Editing an antibody Fv against Geobacillus RibF

Our target was the putative bifunctional riboflavin kinase/FMN adenylyltransferase (RibF) of Geobacillus thermodenitrificans, possibly just one domain of it: MKVHEANQGLTLPGSVVAIGAFDGVHQGHQAVLRQAVERSRQLGVESVAYTIDPPPRCRFQGSRMLTTLQEKLDRFAVLGLNHAVVAHFDERYAARRVDAFIRELTALNPREVIVGQDFRFGRNREGDVALLRRHFPVRIVQTVCCADGQRISSTRIRELIERGEWEQSTVLLGWPLSS

We started from this antibody Fv: VH: QVQLQQWGAGLLKPSETLSLTCAVYGGSISSYYWSWIRQPPGKGLEWIGYIYYSGSTDYNPSLKSRVTISVDTSKNQFSLKLNSVTAADTAVYYCARDWGEYAFDIWGQGSLVTVSS VL: DIQMTQSPTSLSASVGDRVTITCRASQGISSWLTWYQQKPEKAPKSLIYAASSLQSGVPSRFSGSGSGTDFTLTISSLQPEDFATYYCQQYYDYPWTFGQGTRLEIK

Modelled complex:
Amino acid sequence: MKVHEANQGLTLPGSVVAIGAFDGVHQGHQAVLRQAVERSRQLGVESVAYTIDPPPRCRFQGSRMLTTLQEKLDRFAVLGLNHAVVAHFDERYAARRVDAFIRELTALNPREVIVGQDFRFGRNREGDVALLRRHFPVRIVQTVCCADGQRISSTRIRELIERGEWEQSTVLLGWPLSS
Amino acid sequence: QVQLQQWGAGLLKPSETLSLTCAVYGGSISSYYWSWIRQPPGKGLEWIGYIYYSGSTDYNPSLKSRVTISVDTSKNQFSLKLNSVTAADTAVYYCARDWGEYAFDIWGQGSLVTVSS
Amino acid sequence: DIQMTQSPTSLSASVGDRVTITCRASQGISSWLTWYQQKPEKAPKSLIYAASSLQSGVPSRFSGSGSGTDFTLTISSLQPEDFATYYCQQYYDYPWTFGQGTRLEIK
């Protein structure tokens, strides 16, 4: 897997791009990322994980990251992603225009862009899925639930870890607990 | 097919307010950024600022204290105000469509604004 | 601010010549550079966007190359209508900035 910074101008002849914070690369994230890998093989193009580091919730709300950046990238590699594009999340990145994000994606020549239900981007969250669909084919991935019907999320996994419920946190995460 | 037409006062005295309007024809103002750029006679180009059709703005730090850009989506227009002008503000002023893939792909015809000494 | 420096500031050439104009950014801008042509008393016209992509309706004798900090506009066979001033512009980071211009004159 090749790793790039978002501003380094990666250009591809075609891609499938999954976008998210992917904190912990939990089983819900793995469903998204495996779909990106599968779709890219079907279309004869490369797979890309576009990820934000640190996650916005960790920056603004003080939430702990489930993984370091390197641990997240290693998990992407295990899942079979061809590329990771890392966007450093800070005040400057959060103030960027919506077209700056569209421009970065355009260079990847996406045949398909995979995002979550509530995906927003750009300054003041002015970018949404409708804007993204004007430029690219977009697939929305639905919330992934565990066997008991509860939602798999980084927030829930952090809560389980804080309560010492290691076995269930590992089941939802799909990786050994680390660092 | 998209065209920009601009108008406003061409001769000002020092301390007056520059005011220009740009209308969008053959397309919608929605879902784009809209910029103002100026060019002093015989000189290069300087970006003044932009507005998003939703109302969000950003300005060149060199002008930020004096500039206001506004949008009227119902009229398919956006405008520039520059307060407290001096002779240094004498330039041709352009409106332009602004999008991150193409930069400024469509320009207005230009408006010469002269500030008397 | 990202400073854009064009070279040369002016250039004399004959019809049919191959012309090369360069633009250097004070820091890396990836491929986010546009070339404009401006004739006297006219608005600038976009020629090349994203360093190398030809704008619709622009003749194929125009080409752009480069990434990072060093960029080139090439006119493969100069035509009478190509005598103009050429500007580069970065759109990598705010504020947007332009090169000082290159004036291309008939020899």
């Amino acid at each position: 897997m090749k790793v790039h910074e978002a501003n380094q101008g990666l250009t591809l002849p075609g891609s499938v791009v999954a976008i998210g914070a992917f904190d912990g690369v939990h089983q819900g994230h793995q469903a998204v990322l495996r779909q990106a890998v599968e779709r890219s093989r079907q279309l004869g193009v490369e797979s890309v994980a576009y990820t934000i580091d640190p996650p916005p919730r960790c920056r603004f709300q003080g939430s702990r990251m489930l993984t370091t950046l390197q641990e997240k990238l290693d998990r992407f590699a295990v899942l079979g992603l061809n590329h990771a594009v890392v966007a450093h999340f800070d005040e400057r990145y959060a103030a960027r225009r919506v077209d700056a994000f569209i421009r970065e994606l355009t260079a990847l020549n996406p045949r398909e862009v995979i995002v979550g239900q509530d995906f927003r981007f750009g300054r003041n969250r002015e970018g949404d899925v409708a804007l993204l669909r004007r430029h690219f084919p977009v697939r929305i991935v639905q919330t992934v639930c565990c066997a008991d019907g509860q939602r798999i999320s980084s927030t829930r996994i952090r809560e389980l870890i804080e309560r010492g419920e290691w076995e269930q946190s590992t089941v939802l995460l799909g990786w050994p607990l680390s660092s | 097919q998209v065209q920009l037409q601009q108008w406003g006062a061409g001769l000002l005295k020092p301390s007056e307010t520059l005011s220009l309007t740009c209308a969008v024809y053959g397309g919608s103002i929605s879902s784009y950024y809209w910029s103002w750029i100026r060019q002093p006679p015989g000189k290069g180009l300087e970006w003044i600022g932009y507005i998003y059709y939703s109302g969000s703005t950003d300005y060149n730090p060199s002008l930020k204290s004096r500039v206001t850009i506004s949008v009227d989506t119902s009229k398919n227009q956006f405008s520039l105000k520059l307060n407290s002008v001096t002779a240094a503000d004498t330039a041709v002023y352009y409106c332009a469509r602004d999008w991150g893939e193409y930069a400024f792909d469509i320009w207005g015809q230009g408006s010469l604004v002269t500030v008397s000494s | 601010d990202i400073q854009m420096t064009q070279s040369p500031t002016s250039l004399s050439a004959s019809v049919g010549d191959r012309v090369t104009i360069t633009c250097r950014a004070s820091q890396g801008i990836s491929s986010w550079l546009t070339w404009y042509q401006q004739k006297p008393e006219k608005a600038p016209k976009s020629l090349i966007y994203a360093a190398s992509s030809l704008q619709s309706g622009v003749p194929s004798r125009f080409s752009g190359s480069g990434s990072g900090t060093d960029f080139t506009l090439t006119i493969s066979s100069l035509q009478p209508e190509d005598f103009a001033t050429y500007y580069c512009q970065q759109y990598y980071d705010y504020p947007w900035t332009f090169g000082q211009g290159t004036r291309l004159e008939i020899k």

The site took in the target's helical residues V98, D99, R103, R134 and H135, along with loop residues R97, R123 and E126. At the outset, VH Y33, VH Y50 and VL Y94 surrounded R97, which also formed a salt bridge with VH D98. VL W32 and VL Y91 lay against R103, CDR-H2 met R123 and E126, and CDR-H3 covered D99 and H135.

Binder residues carry a VH or VL label, and unlabelled residues belong to the target. Numbering runs sequentially along each chain. Nothing here was measured; every structure and outcome is a computed prediction. Each variant was compared with the parent sequence, meaning the best design up to that point.

Under VH S31Y + VH Y53R + VH E101L, the predicted affinity hardly moved, and the parent sequence stayed. VH Y31 traded the serine's hydrogen bond to R134 for packing against it, while VH R53 only grazed E126. VH L101, like the glutamate before it, scarcely reached R103 and T106. Elsewhere, R97 lost VL Y94 and picked up VL W96, so gains and losses may have cancelled.

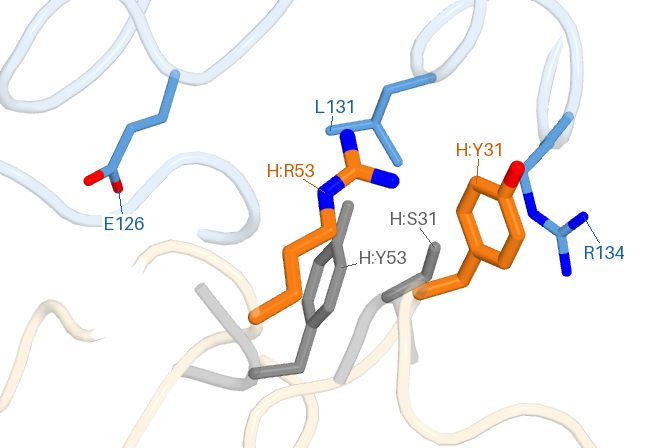
VH S31Y + VH Y53R near E126, L131 and R134, with old side chains in gray, new ones in orange and target residues in blue. Here and below, any dashes link polar atoms that lie close in one sampled model; the description keeps to bonds found in a majority of the models.

The VH D58N + VH G100A variant's affinity was estimated to be far lower than that of the parent sequence. VH D58 had brushed R123, and the backbone of VH G100 had hydrogen-bonded to D99. The variant could not be placed reliably on the target, so we had no new contacts to interpret, and both edits were dropped.

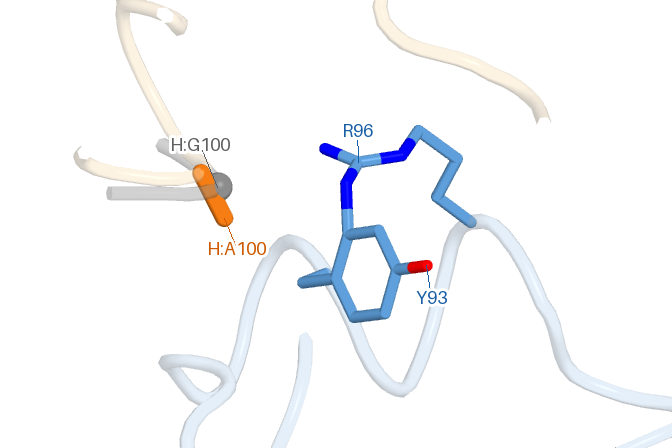
VH G100A with target Y93 and R96, the old binder superimposed on the new pose.

Adding VH S30D + VL Q55E to the binder was expected to make binding far weaker. Neither original residue had held a steady contact, and the variant had no dependable bound structure. Both edits added negative charge, but the contacts did not explain the loss. Neither was kept.

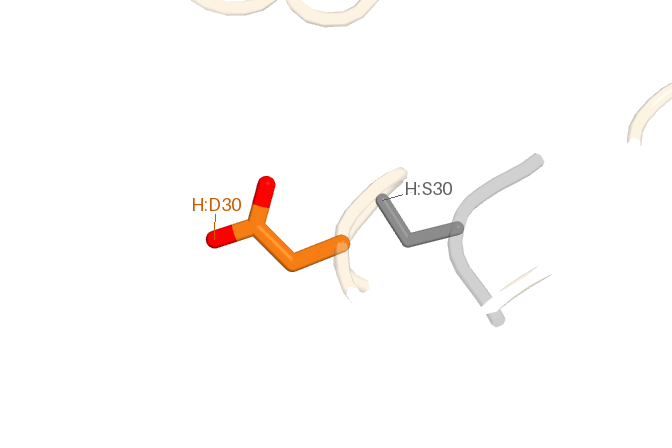
VH S30D, with no target residue near enough to draw.

In terms of predicted binding, VH D58N + VL W96L made the binder far inferior to the parent sequence and was discarded. The original residues had only skimmed R123 and R97 respectively, and again no trustworthy pose emerged. Both variants containing VH D58N had now fared badly, but each carried a second edit, so we could not blame the asparagine alone.

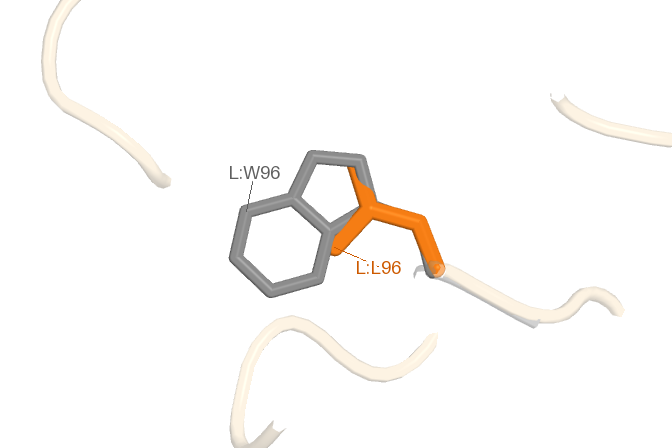
VL W96L, with the old binder laid over the new pose and no target residue within drawing range.

For VH S31Y + VH E101F + VL S30H, the computed call was better binding, and this became the parent sequence. VH Y31 replaced the hydrogen bond to R134 with packing across A130, L131 and R134. VH F101 settled against R103 and T106, which the glutamate had hardly reached. VL H30 shifted a glancing contact from Q8 and G9 to N7, and VH Y52 gained V98. Aromatic rings suit both nonpolar residues and the hydrocarbon stems of arginines, so broader packing was a plausible reason, though no single edit could take the credit.

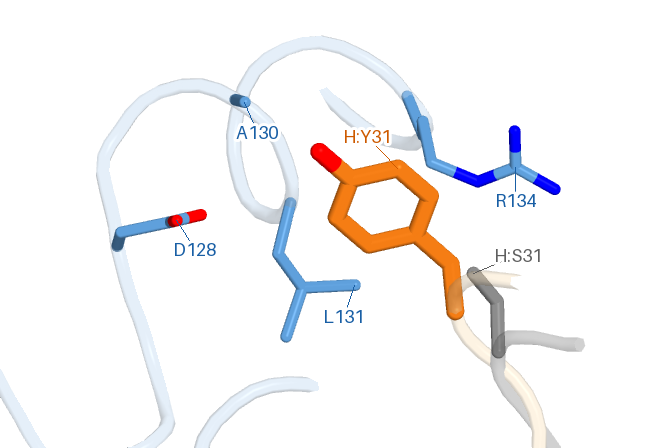
VH S31Y beside target D128, A130, L131 and R134.

VH Y50E + VH S54R + VH W99T + VH G100I was modelled as binding-neutral and was not carried forward. VH E50 exchanged packing on R97 for a salt bridge, while VH D98 lost its own bridge to that arginine. VH R54 gave up a hydrogen bond to E126, lay against it instead and paired with D128, but approached the positive R120. VH T99 lost the tryptophan's contacts with D99, I102 and H135. VH I100 took over that very patch, in place of the glycine's backbone hydrogen bond to D99. Apparently a hydrophobic side chain could cover this surface from either position.

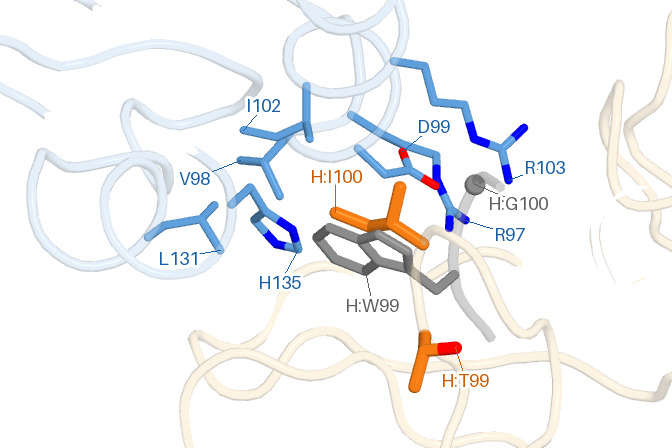
VH W99T + VH G100I among target residues including D99, I102 and H135.

Under VH Y50I + VL W32Y, the predicted affinity moved sharply downward, and the parent sequence stood. The original rings had rested on R97 and R103 respectively, and the variant found no convincing pose. Shrinking both flat surfaces may have left those arginines poorly supported, but the two effects could not be separated.

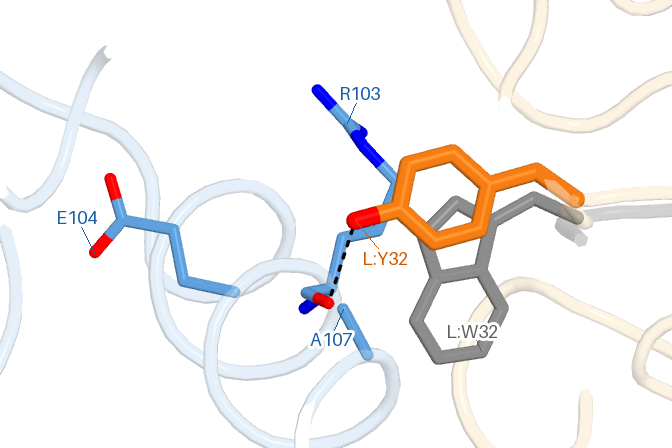
VL W32Y with target R103, E104 and A107, the old binder overlaid on the new pose.

The affinity of the VH Y53R + VH F101L + VL H30S + VL Y92D variant was estimated to be slightly higher, and it became the parent sequence. VL D92 turned a faint contact with R103 into a salt bridge, and VH R53 just reached D128, where the tyrosine had made no steady contact. VH L101 kept R103 but let go of T106, and VL S30 no longer touched N7. VH S54 gained packing on E126, while packing on A130 and V98 thinned. Better charge pairing may have narrowly outweighed those losses.

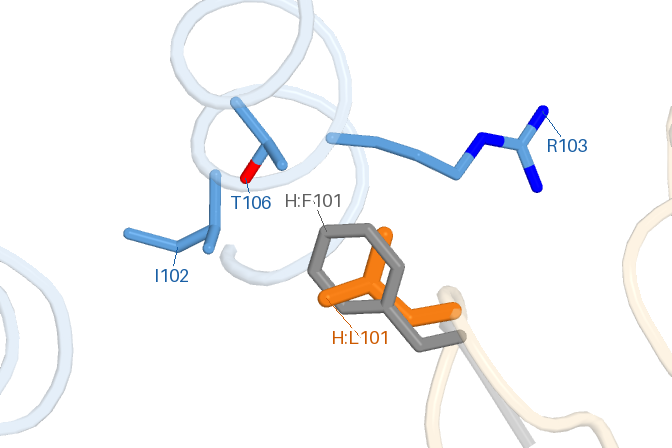
VH F101L next to target I102, R103 and T106.

Adding VH R53H + VH D58E probably made binding weaker, according to the prediction, so the pair was set aside. VH H53 lost the light contact with D128. The longer VH E58 formed a salt bridge with R123, which aspartate had only brushed, and VH Y52 regained V98. These mostly favorable contacts did not account for the result.

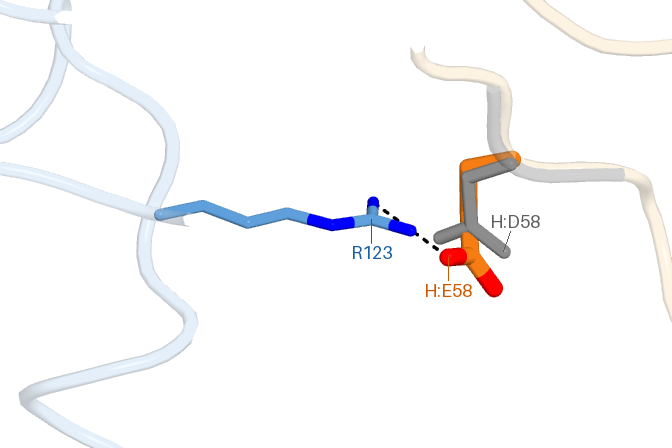
VH D58E and target R123.

In terms of modelled binding, VH S56T + VL S30R left the binder on par with the parent sequence, which was retained. VH T56 preserved the hydrogen bond to E126, added one to N124 and leaned on R123. VL R30, however, put a positive charge near R103, where serine had made no steady contact. That repulsion may have offset the gains.

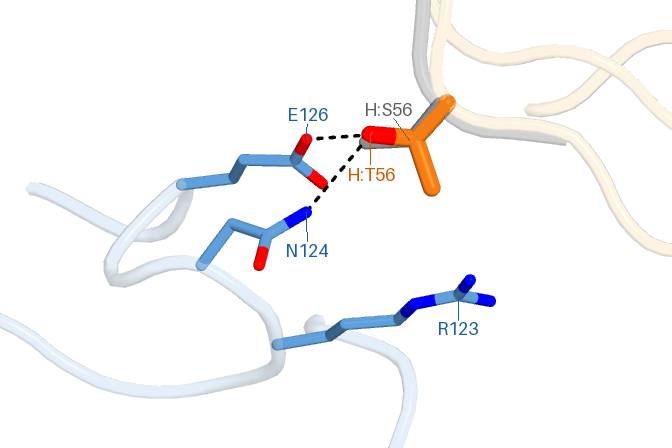
VH S56T with target R123, N124 and E126.

For VH D58E + VL A50K + VL Q89L, the predicted call was better binding, and all three edits were carried forward. VH E58 again turned a marginal contact with R123 into a salt bridge, and VH Y31 recovered A130. Neither VL position held a steady target contact before or after. The bridge was the tempting explanation, but we had already seen it in a variant that was probably worse, so the VL edits may have contributed indirectly.

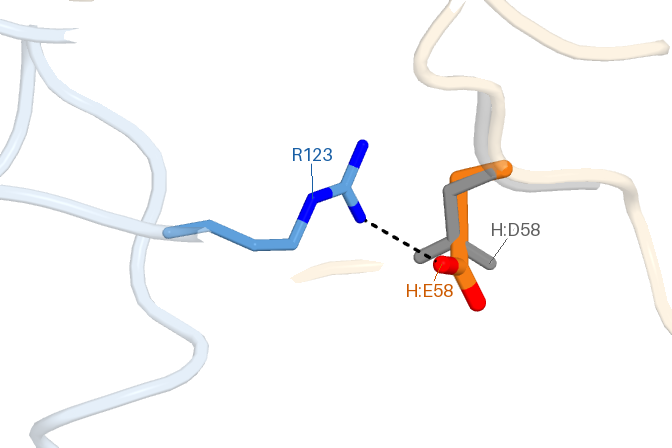
VH D58E alongside target R123.

VH R53H + VH E58D + VL L89Q was computed to be binding-neutral, leaving the parent sequence in place. In that parent, VH R53 had formed a salt bridge with D128 and VH E58 one with R123. Both bridges disappeared, VH Y52 gained V98, and VL position 89 stayed off the target. Surface salt bridges compete with water and often yield little net benefit. The result also hinted that the retained VL K50 mattered, though it was never tested alone.

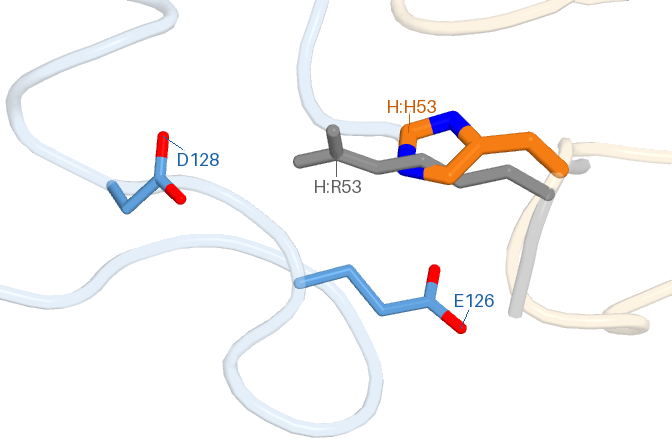
VH R53H near target E126 and D128.

Under VH R53H + VL G28D + VL S30H, the predicted affinity edged upward, giving a new parent sequence. VH H53 surrendered the salt bridge to D128, and neither VL position had a steady contact before or after. VH Y52 gained packing on V98, as it had in each variant with this histidine. Since those variants had differed in outcome, that contact alone could not explain the slight gain.

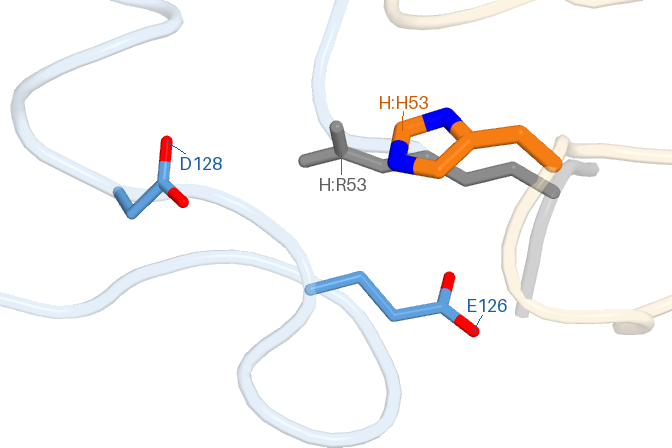
VH R53H, with target E126 and D128 drawn.

The VH Y50W + VL Y94W variant's affinity was estimated to be close to that of the parent sequence, and it was not adopted. VH W50 kept the packing on R97 and extended it to R123. VL W94 lost the tyrosine's hydrogen bond to R97 and most of its packing, while the backbone of VL D92 gained a hydrogen bond to R103. The changes seemed to balance.

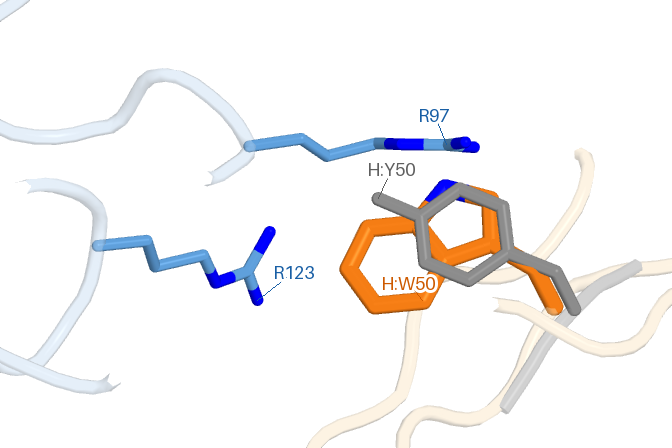
VH Y50W with target R97 and R123.

Adding VH Y52L to the binder was expected to make binding much weaker, so the tyrosine stayed. Its ring had spanned V98 and E126, whereas leucine reached only E126. VH W99 also lost L131, and a new hydrogen bond from VH S56 to R123 evidently did not compensate. Here a single edit was responsible, probably because the shorter, branched side chain could not maintain the packing around V98 and L131.

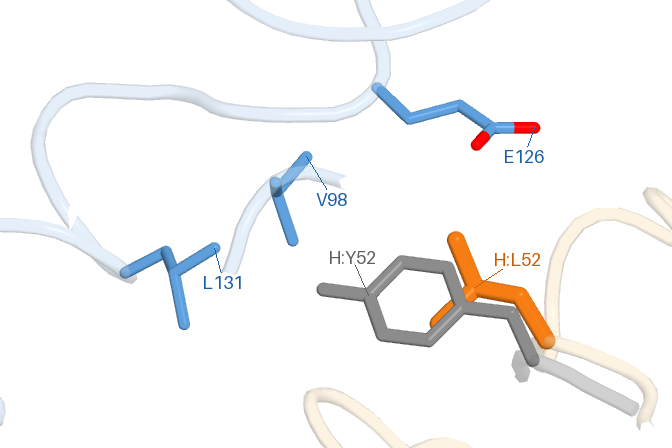
VH Y52L among target V98, E126 and L131.

In terms of predicted binding, VH E58D put the binder on par with the parent sequence, and the glutamate was retained. Shortening the side chain reduced the R123 salt bridge to a passing contact. With no other edit involved, this was our clearest sign that the bridge contributed little.

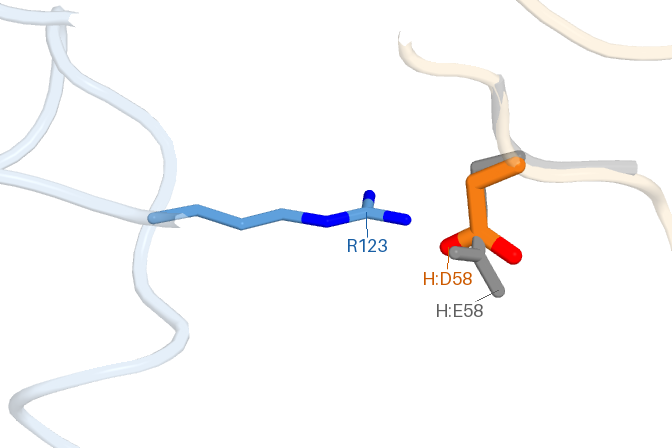
VH E58D beside target R123.

The best design overall therefore carried VH S31Y + VH Y53H + VH D58E + VH E101L + VL G28D + VL S30H + VL A50K + VL Q89L + VL Y92D. It was predicted to bind far better than the starting design, and its interface was modelled with confidence.

Its sequence was: VH: QVQLQQWGAGLLKPSETLSLTCAVYGGSISYYYWSWIRQPPGKGLEWIGYIYHSGSTEYNPSLKSRVTISVDTSKNQFSLKLNSVTAADTAVYYCARDWGLYAFDIWGQGSLVTVSS VL: DIQMTQSPTSLSASVGDRVTITCRASQDIHSWLTWYQQKPEKAPKSLIYKASSLQSGVPSRFSGSGSGTDFTLTISSLQPEDFATYYCLQYDDYPWTFGQGTRLEIK

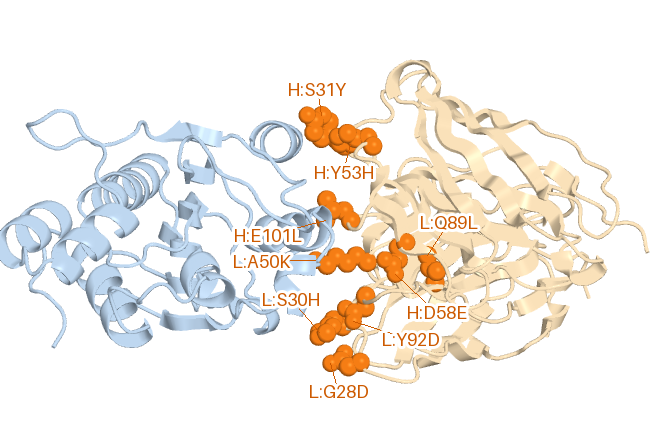
The whole final complex, with the target in pale blue, the binder in pale orange and side chains that differ from the start as orange spheres.

So what did this target want from a binder? The predictions favored aromatic and hydrophobic cover over its helical surface. The firmest case was tyrosine at VH 52, spanning V98 and E126. The best design also placed VH Y31 over A130, L131 and R134, VH W99 over V98, D99, L131 and H135, and VH L101 against R103 and T106, where phenylalanine also fitted. It kept rings around the arginines, with VH Y33, VH Y50 and VL Y94 at R97 and VL W32 at R103.

Polar contacts completed the interface: small hydroxyl side chains at VH 54 and VH 56 for E126, an acid at VH 98 for R97, and backbone hydrogen bonds from VH T57, VH G100 and VL Y91. Either acid served at VH 58, and extra salt bridges were no reliable route to improvement.

The predictions argued against leucine at VH 52. With less certainty about which edit was responsible, they also argued against VH Y50I + VL W32Y, VH S30D + VL Q55E, and VH D58N paired with either VH G100A or VL W96L. On the whole, they favored preserving the aromatic contacts and extending the packing around them.